The starting design was a 76-residue minibinder that laid two helices against a kinase from Virgisporangium, or possibly one domain of it.

Target sequence: MTALIVFAGLPGSGKSTVAEVYGDRIGAPVLAVDTVDRSMQSMGVTESRPGVTAYVVVEALAEEHLRRGRTVVVDAVNAVEVARQQWRELALRSGATLRFVEVVCSDPALHRARVEARHASDPWKPDWARVAARAYEPWTDERTVLDSASHDASELADRIAFRP

Starting binder: MAEKYGLTEAELRWLRTKARFFFRYALRKGKSEEEIREKLYKYLTELMKWAGLYNGENSDELIERITDDVFDEMLR

Co-folded model of the target and the binder:
Amino acid sequence: MTALIVFAGLPGSGKSTVAEVYGDRIGAPVLAVDTVDRSMQSMGVTESRPGVTAYVVVEALAEEHLRRGRTVVVDAVNAVEVARQQWRELALRSGATLRFVEVVCSDPALHRARVEARHASDPWKPDWARVAARAYEPWTDERTVLDSASHDASELADRIAFRP
Amino acid sequence: MAEKYGLTEAELRWLRTKARFFFRYALRKGKSEEEIREKLYKYLTELMKWAGLYNGENSDELIERITDDVFDEMLR
Repeated sequence: MTALIVFAGLPGSGKSTVAEVYGDRIGAPVLAVDTVDRSMQSMGVTESRPGVTAYVVVEALAEEHLRRGRTVVVDAVNAVEVARQQWRELALRSGATLRFVEVVCSDPALHRARVEARHASDPWKPDWARVAARAYEPWTDERTVLDSASHDASELADRIAFRP
Repeated sequence: MAEKYGLTEAELRWLRTKARFFFRYALRKGKSEEEIREKLYKYLTELMKWAGLYNGENSDELIERITDDVFDEMLR
């Protein structure tokens, strides 16, 4: 059964690490909005935030995989409903099963430390002020919620290890 | 036409495409036509704001035009 697996979570939540581990385990490509956005910015292509063009590119790539019967993983913050809506529409028009996986870090001190460490090593990644100010709208969809404060990425990926 | 609203032709095509997808999604979820019209307007407003394309009353006029066009296309 072809699926569209969409990760969500604030920067520093561990989302991308879990998505990569999971994608490797199920043999599915992981399409990361940040990878596209960063590549475009490196060439001066986009100045937009929250990287909407990168969402458009990832949606197009995901659609190609789904059309060919391939399960695909999307890695994006998905902080607002308008971003989440595109995946609902994509899954519907592609006949794919949609699954949202939200990764949170429930320990605020740990979350901040992760964000600060990531920014220090890679200034492209947001600092804490930006992450703390980020609007993150309440979810209305059913979703798997994983808490990176309690488990490492391997353990979290096992929790997605698909219950059918 | 896109120039009137401060958009490229590609951006206008994108908005129309997203509007069609939203309409079909909402219809498939059993929403009434009246409900779809209200939700589509709100969706396009938020979509334009998210994309950094929203500029007030000029955008509101465009959103109404796209909404009307989508209804004409999808119901006829």

On the binder's first helix, W14 rested on the target's V52 and V56, K18 paired with E59, and F21, F22, Y25 and R28 covered a helical stretch from Q85 to R93. From the second helix, Y43, W50 and A51 met a largely hydrophobic patch around the target's V52 and V82. All structures and binding outcomes here were computed, and none was measured in an experiment.

## Round 1: positions 43 and 50

Y43→M + W50→V changed a tyrosine lying on the target's V82 and Q85 and a tryptophan spanning V52, Y55, V80, V82 and A83. According to the structural model, the pair sharply decreased binding, and the starting design remained the incumbent. The variant had no reliable docked position. Valine probably could not fill the space of a tryptophan, though the methionine may have contributed.

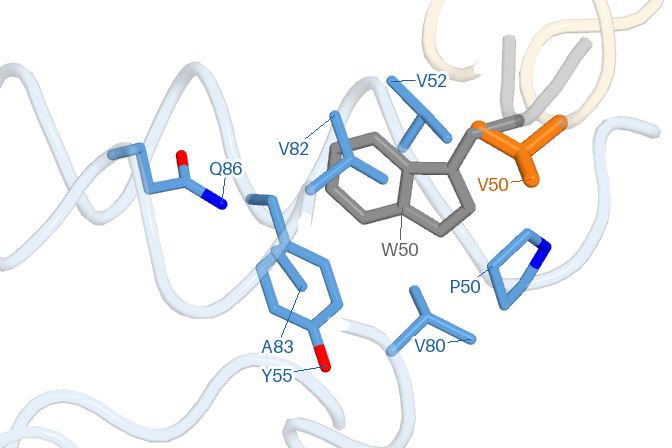
W50→V overlaid on the earlier pose near target V52, Y55 and V82, with the old side chain gray, the new one orange and target residues blue. Throughout, dashed lines are the polar contacts of just the one model drawn; the description keeps to bonds found in a majority of the models.

## Round 2: positions 18 and 21

K18→R + F21→R replaced the lysine paired with the target's E59 and the phenylalanine against E89 and R93. Together they brought a predicted improvement in binding, and both were carried forward. Each arginine formed a salt bridge with E59, while R21 also lay against R93 despite their shared charge. Extra positive charge near the glutamate plausibly helped, but neither substitution was tested alone.

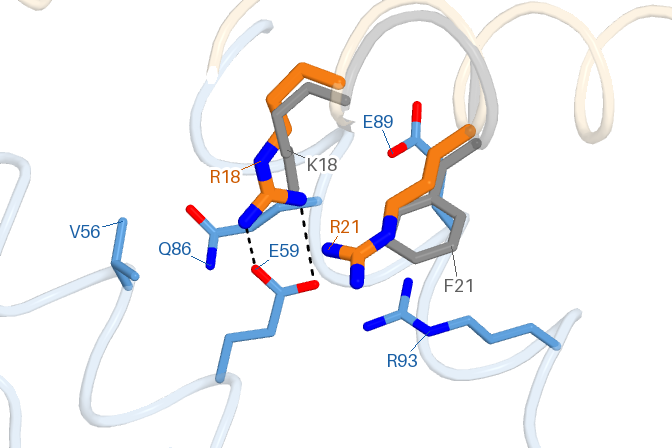
K18→R + F21→R beside target E59, E89 and R93.

## Round 3: positions 22 and 25

F22→W + Y25→H altered the ring on the target's Q85 and the ring stretching across Q85, R88, E89 and L92. This variant was a weaker predicted binder than the incumbent and was dropped. W22 stayed on Q85 and gained a backbone hydrogen bond with E89; H25 hydrogen-bonded to Q85 and kept its other neighbors. Those bonds may not have repaid the loss of tyrosine's larger surface.

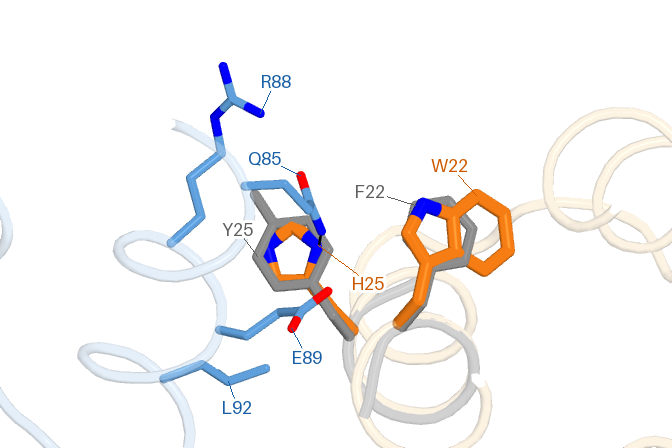
Y25→H + F22→W against target Q85, R88, E89 and L92.

## Round 4: positions 27 and 57

L27→R + E57→D involved residues with no steady hold on the target. In a word, the prediction was neutral, so the incumbent stayed. The replacements made no lasting contact either, which probably explains the indifference.

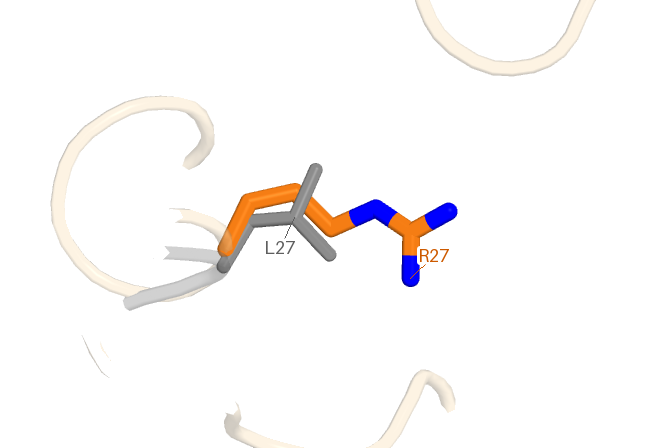
L27→R, with no target residue close enough to draw.

## Round 5: positions 18, 46 and 53

R18→I + E46→Q + L53→F changed an arginine bridging to the target's E59, a glutamate near the like-charged E137, and a loop leucine grazing R49. The model predicted a steep drop in binding, and the set was discarded. I18 lost touch with the target, Q46 brushed V82, and F53 settled on R49. Losing the polar side chain at 18 was a plausible cause, though not an isolated one.

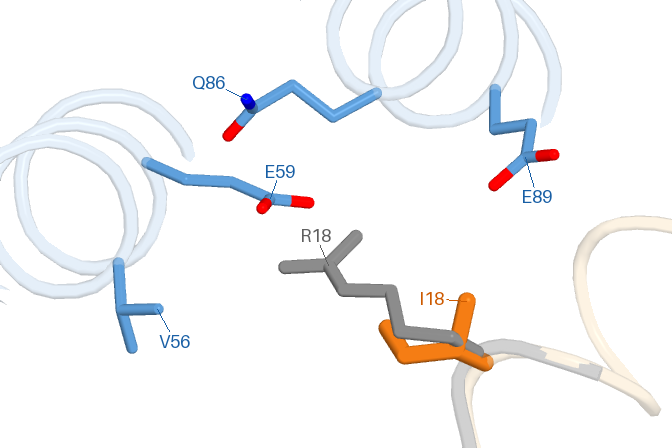
R18→I near target V56 and E59.

## Round 6: positions 4 and 28

K4→E + R28→E reversed the charges of a lysine away from the interface and an arginine on the target's L92. The result was no real shift in predicted binding, and neither was kept. E4 remained out of contact and E28 still leaned on L92, suggesting that this contact needed no positive charge.

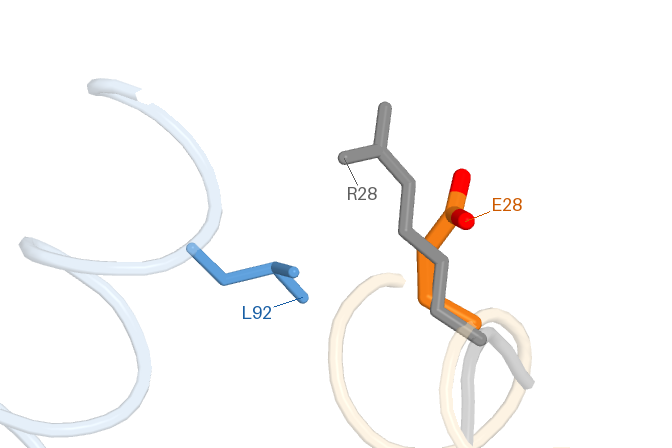
R28→E beside target L92.

## Round 7: positions 11, 25 and 53

E11→T + Y25→S + L53→F replaced the salt-bridge partner of the target's R49, the tyrosine across Q85 to L92, and the leucine skimming R49. The variant was predicted to bind far more weakly than the incumbent, which stood. T11 and F53 made no steady contact, and S25 scarcely reached L92. The binder's R21 lost its bridge to E59 and settled on E89, and W14 left V52. Removing the ring at 25 may have unsettled the whole helix.

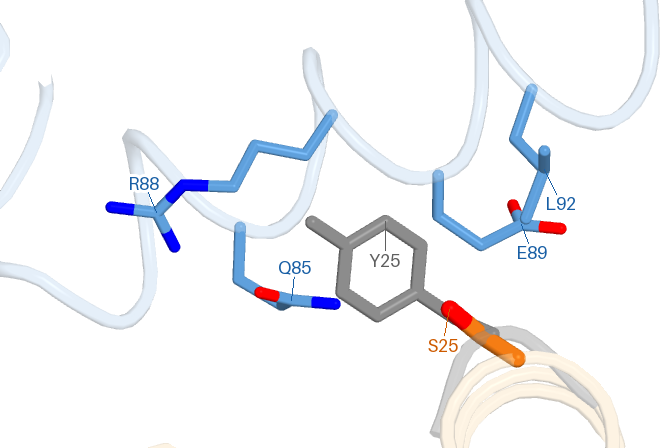
Y25→S facing target Q85, R88, E89 and L92.

## Round 8: positions 21, 28 and 51

R21→Q + R28→F + A51→N changed residues touching the target's E59 and R93, L92, and V52, respectively. The computed verdict was worse, and the incumbent held. Q21 rested on E89 with no salt bridge, while F28 and N51 kept their predecessors' partners. The binder's W14 also slipped off V52, and L47 off V82. Either the lost charge or the looser hydrophobic packing could have been responsible.

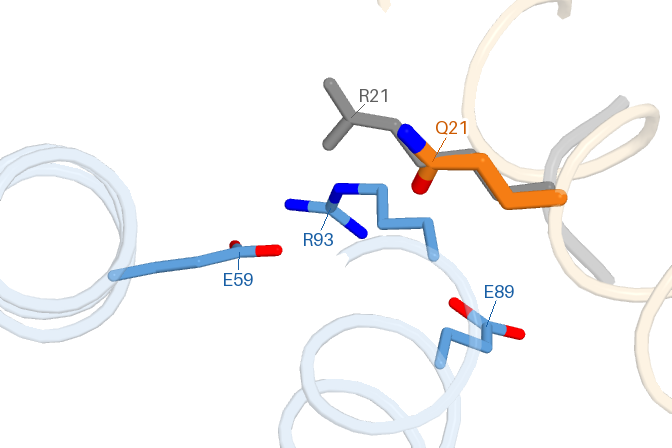
R21→Q among target E59, E89 and R93.

## Round 9: positions 25 and 47

Y25→A + L47→V shortened the tyrosine over the target's Q85, R88, E89 and L92 and the leucine on V82. In the model, binding fell heavily, so both were set aside. V47 still met V82, but A25 only brushed E89 and L92. The missing ring was the likelier culprit, since a methyl group covers so little surface.

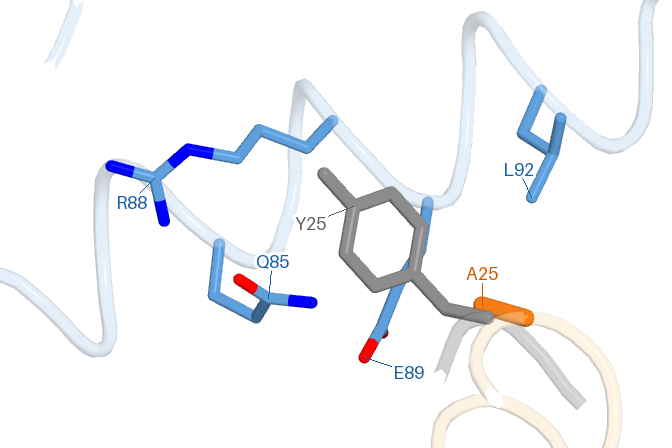
Y25→A opposite target Q85, R88, E89 and L92.

## Round 10: positions 43 and 53

Y43→Q + L53→Q put glutamines in place of the ring on the target's V82 and Q85 and the leucine just reaching R49. Predicted binding hardly moved, and the incumbent remained. Q43 kept only Q85, and Q53 had no steady partner. The binder's E11 lost its bridge to R49, while R18 traded E59 for a hydrogen bond to the V82 backbone. Apparently neither the ring at 43 nor those bridges were indispensable.

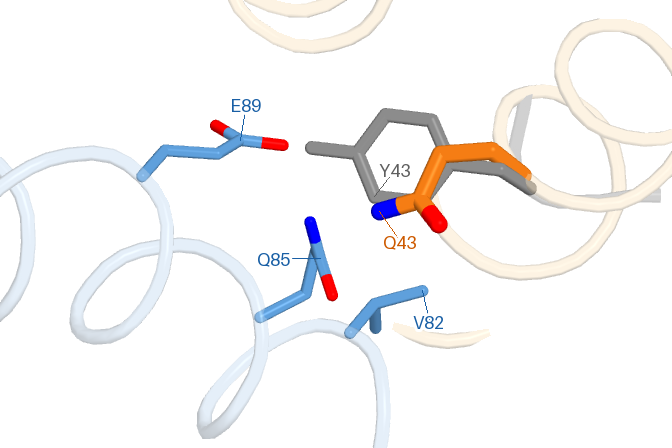
Y43→Q near target V82 and Q85.

## Round 11: positions 14, 22 and 51

W14→F + F22→N + A51→M changed the residues on the target's V52 and V56, Q85, and V52, respectively. This variant was much the same as the incumbent in predicted binding and was not adopted. F14 held only V56, N22 hydrogen-bonded to E89, and M51 stayed on V52. The binder's R21 left R93 and bridged to E89, E46 met V82, and W50 lost V80. Gains and losses may have cancelled.

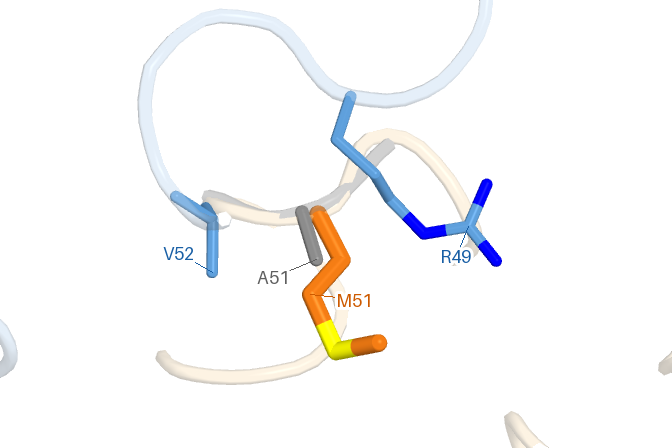
A51→M beside target R49 and V52.

## Round 12: positions 22 and 47

F22→H + L47→R swapped the phenylalanine on the target's Q85 and the leucine on V82. The prediction came out far worse, and both were dropped. H22 stayed on Q85 and hydrogen-bonded to E89, while R47 bonded to Q86 and the V82 backbone. Burying a charge where leucine had covered a valine perhaps cost more than those bonds returned.

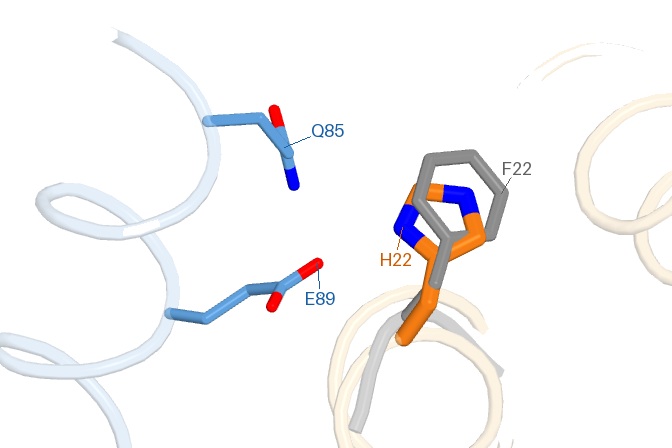
F22→H next to target Q85 and E89.

## Round 13: positions 25 and 28

Y25→H + R28→L changed the tyrosine along the target's Q85 to L92 and the arginine on L92. The model indicated decreased binding, leaving the incumbent in place. H25 again hydrogen-bonded to Q85 and met R88, E89 and L92, and L28 stayed on L92. A second decline with histidine, alongside a different substitution, pointed toward the smaller ring.

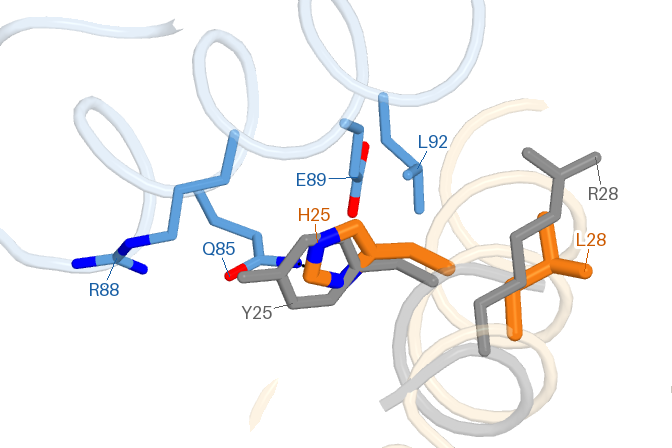
Y25→H + R28→L along target Q85, R88, E89 and L92.

## Round 14: positions 11, 47 and 51

E11→P + L47→F + A51→S replaced the glutamate paired with the target's R49, the leucine on V82 and the alanine on V52. A decline in predicted binding followed, and none was retained. P11 touched R49 without a salt bridge, while F47 and S51 kept the same partners. The contacts gave no clear cause, although proline can disturb a helix.

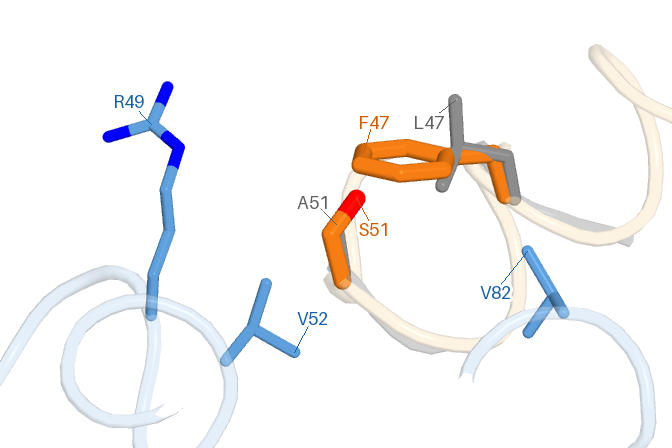
A51→S + L47→F near target R49, V52 and V82.

## Round 15: positions 28 and 46

R28→K + E46→V altered the arginine on the target's L92 and the glutamate near E137. The variant was a weaker binder than the incumbent in the model and went no further. K28 stayed on L92, V46 met V82, and the binder's A51 gained a backbone hydrogen bond with R49. These apparently favorable contacts did not explain the decline.

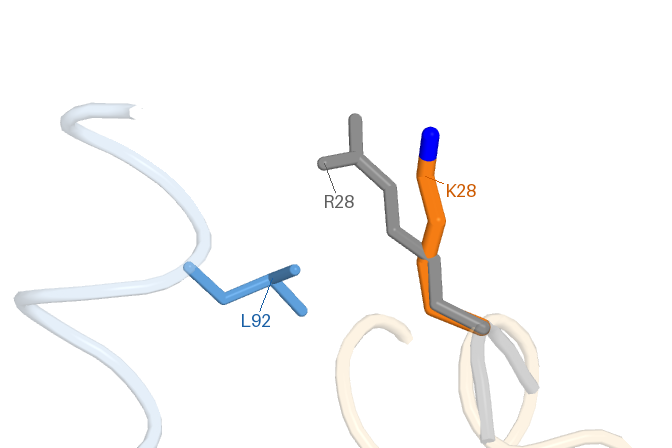
R28→K beside target L92.

## Round 16: positions 11 and 47

E11→K + L47→M changed the partners of the target's R49 and V82. Neutral best summed up the prediction, so the incumbent carried on. K11 grazed the target's E47, the binder's M47 only skimmed V82, and its R21 picked up E89. The bridge to R49 again seemed expendable.

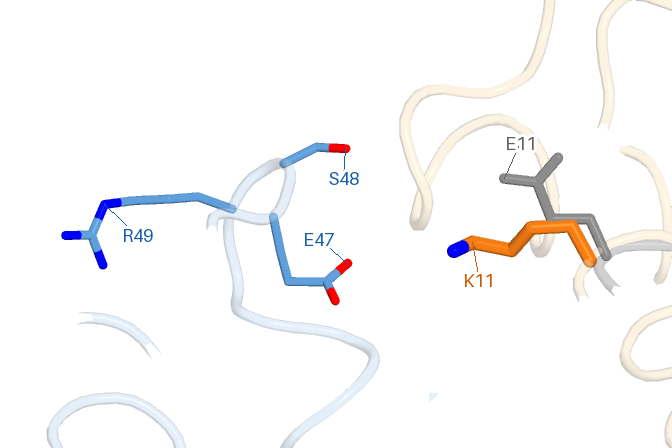
E11→K near target E47, S48 and R49.

## Round 17: positions 22, 25 and 43

F22→W + Y25→V + Y43→F changed the rings around the target's Q85, with Y25 also covering R88, E89 and L92, and Y43 reaching V82. Modelled binding decreased greatly, and the set was rejected. W22 and F43 kept those contacts, but V25 held only E89 and L92. The binder's R21 gained E89, while the bridges from E11 and R18 disappeared. Once more, a small side chain at 25 was the likeliest problem.

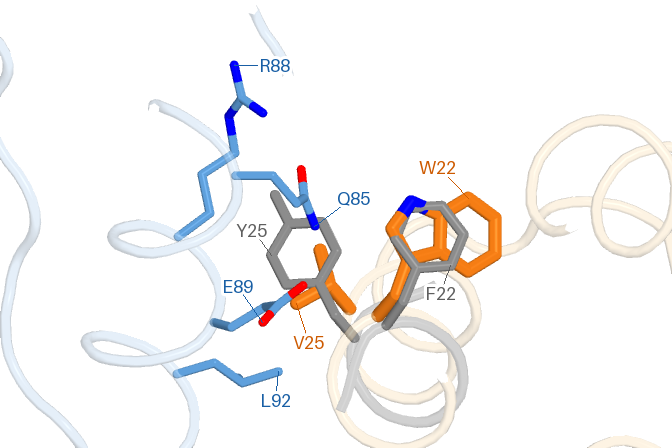
Y25→V + F22→W facing target Q85, R88, E89 and L92.

## Round 18: positions 18 and 51

R18→E + A51→I replaced the arginine paired with the target's E59 and the alanine on V52. They produced a severe decline in predicted binding and were discarded. The model could not place the variant with confidence. Glutamate facing E59 would be expected to repel it, though a branched isoleucine may also have fitted poorly.

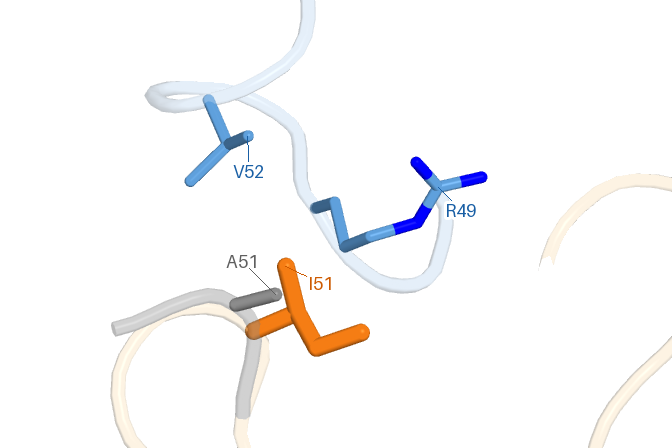
A51→I overlaid on the earlier pose beside target R49 and V52.

## Round 19: positions 22, 26 and 31

F22→N + A26→W + K31→H changed the ring on the target's Q85 and two residues with no steady contact. This variant was a stronger predicted binder than the incumbent and replaced it. N22 hydrogen-bonded to Q85, W26 lightly touched the same residue, H31 stayed clear, and R21 gained E89. Asparagine may suit this polar surface, but it also appeared in neutral round 11, so it cannot take sole credit.

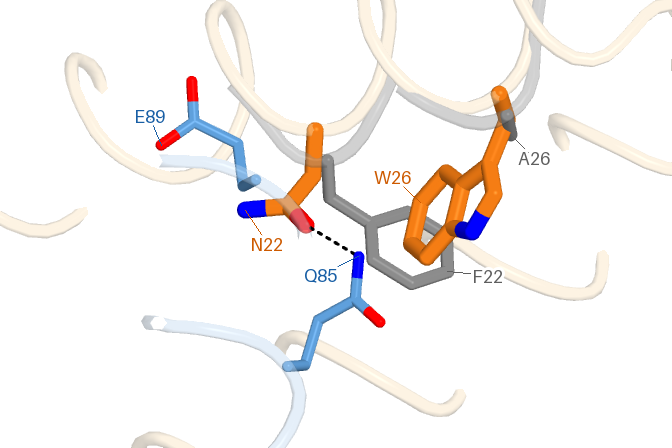
F22→N + A26→W near target Q85 and E89.

## What this target wants

The best design overall came from round 19. It carried K18→R + F21→R + F22→N + A26→W + K31→H, and was predicted to bind better than the start, with a confidently modelled interface.

Final binder: MAEKYGLTEAELRWLRTRARRNFRYWLRKGHSEEEIREKLYKYLTELMKWAGLYNGENSDELIERITDDVFDEMLR

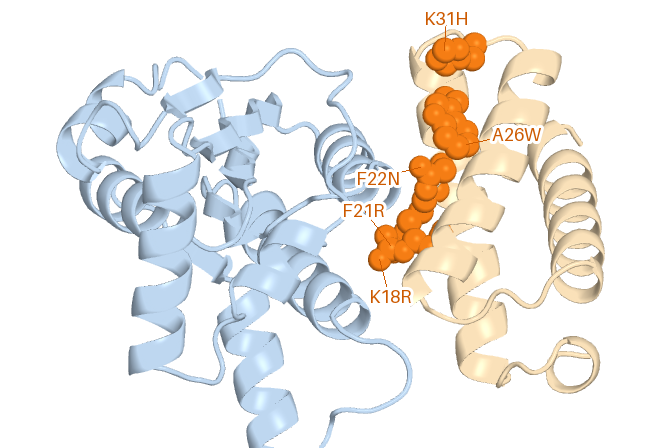
The final complex, with the target pale blue, the binder pale orange and side chains that differ from the start as orange spheres.

The predictions favored large aromatics at two binder positions: Y25 across the target's Q85, R88, E89 and L92, and W50 in the hydrophobic patch around V52, Y55 and V82. Every variant with a smaller residue at either fared worse, always alongside other substitutions, and the case for W50 rested on one round.

Between these anchors, the model favored arginines at binder positions 18 and 21. In the final design, R18 bridged to the target's E59, while R21 lay on E89 and R93 without its earlier bridge. Asparagine at 22 offered a hydrogen bond to Q85, with W26 nearby. The binder's W14 and L47 covered target valines, and phenylalanine and methionine, respectively, were tolerated there. Positions 11, 28 and 43 also accepted some changes.

The predictions argued against shrinking the anchors, placing an acidic or hydrophobic residue at 18, or putting arginine at 47 against the target's V82. Extra hydrogen bonds were no guarantee of better predicted binding when they came at the expense of a well-fitted ring or hydrophobic side chain.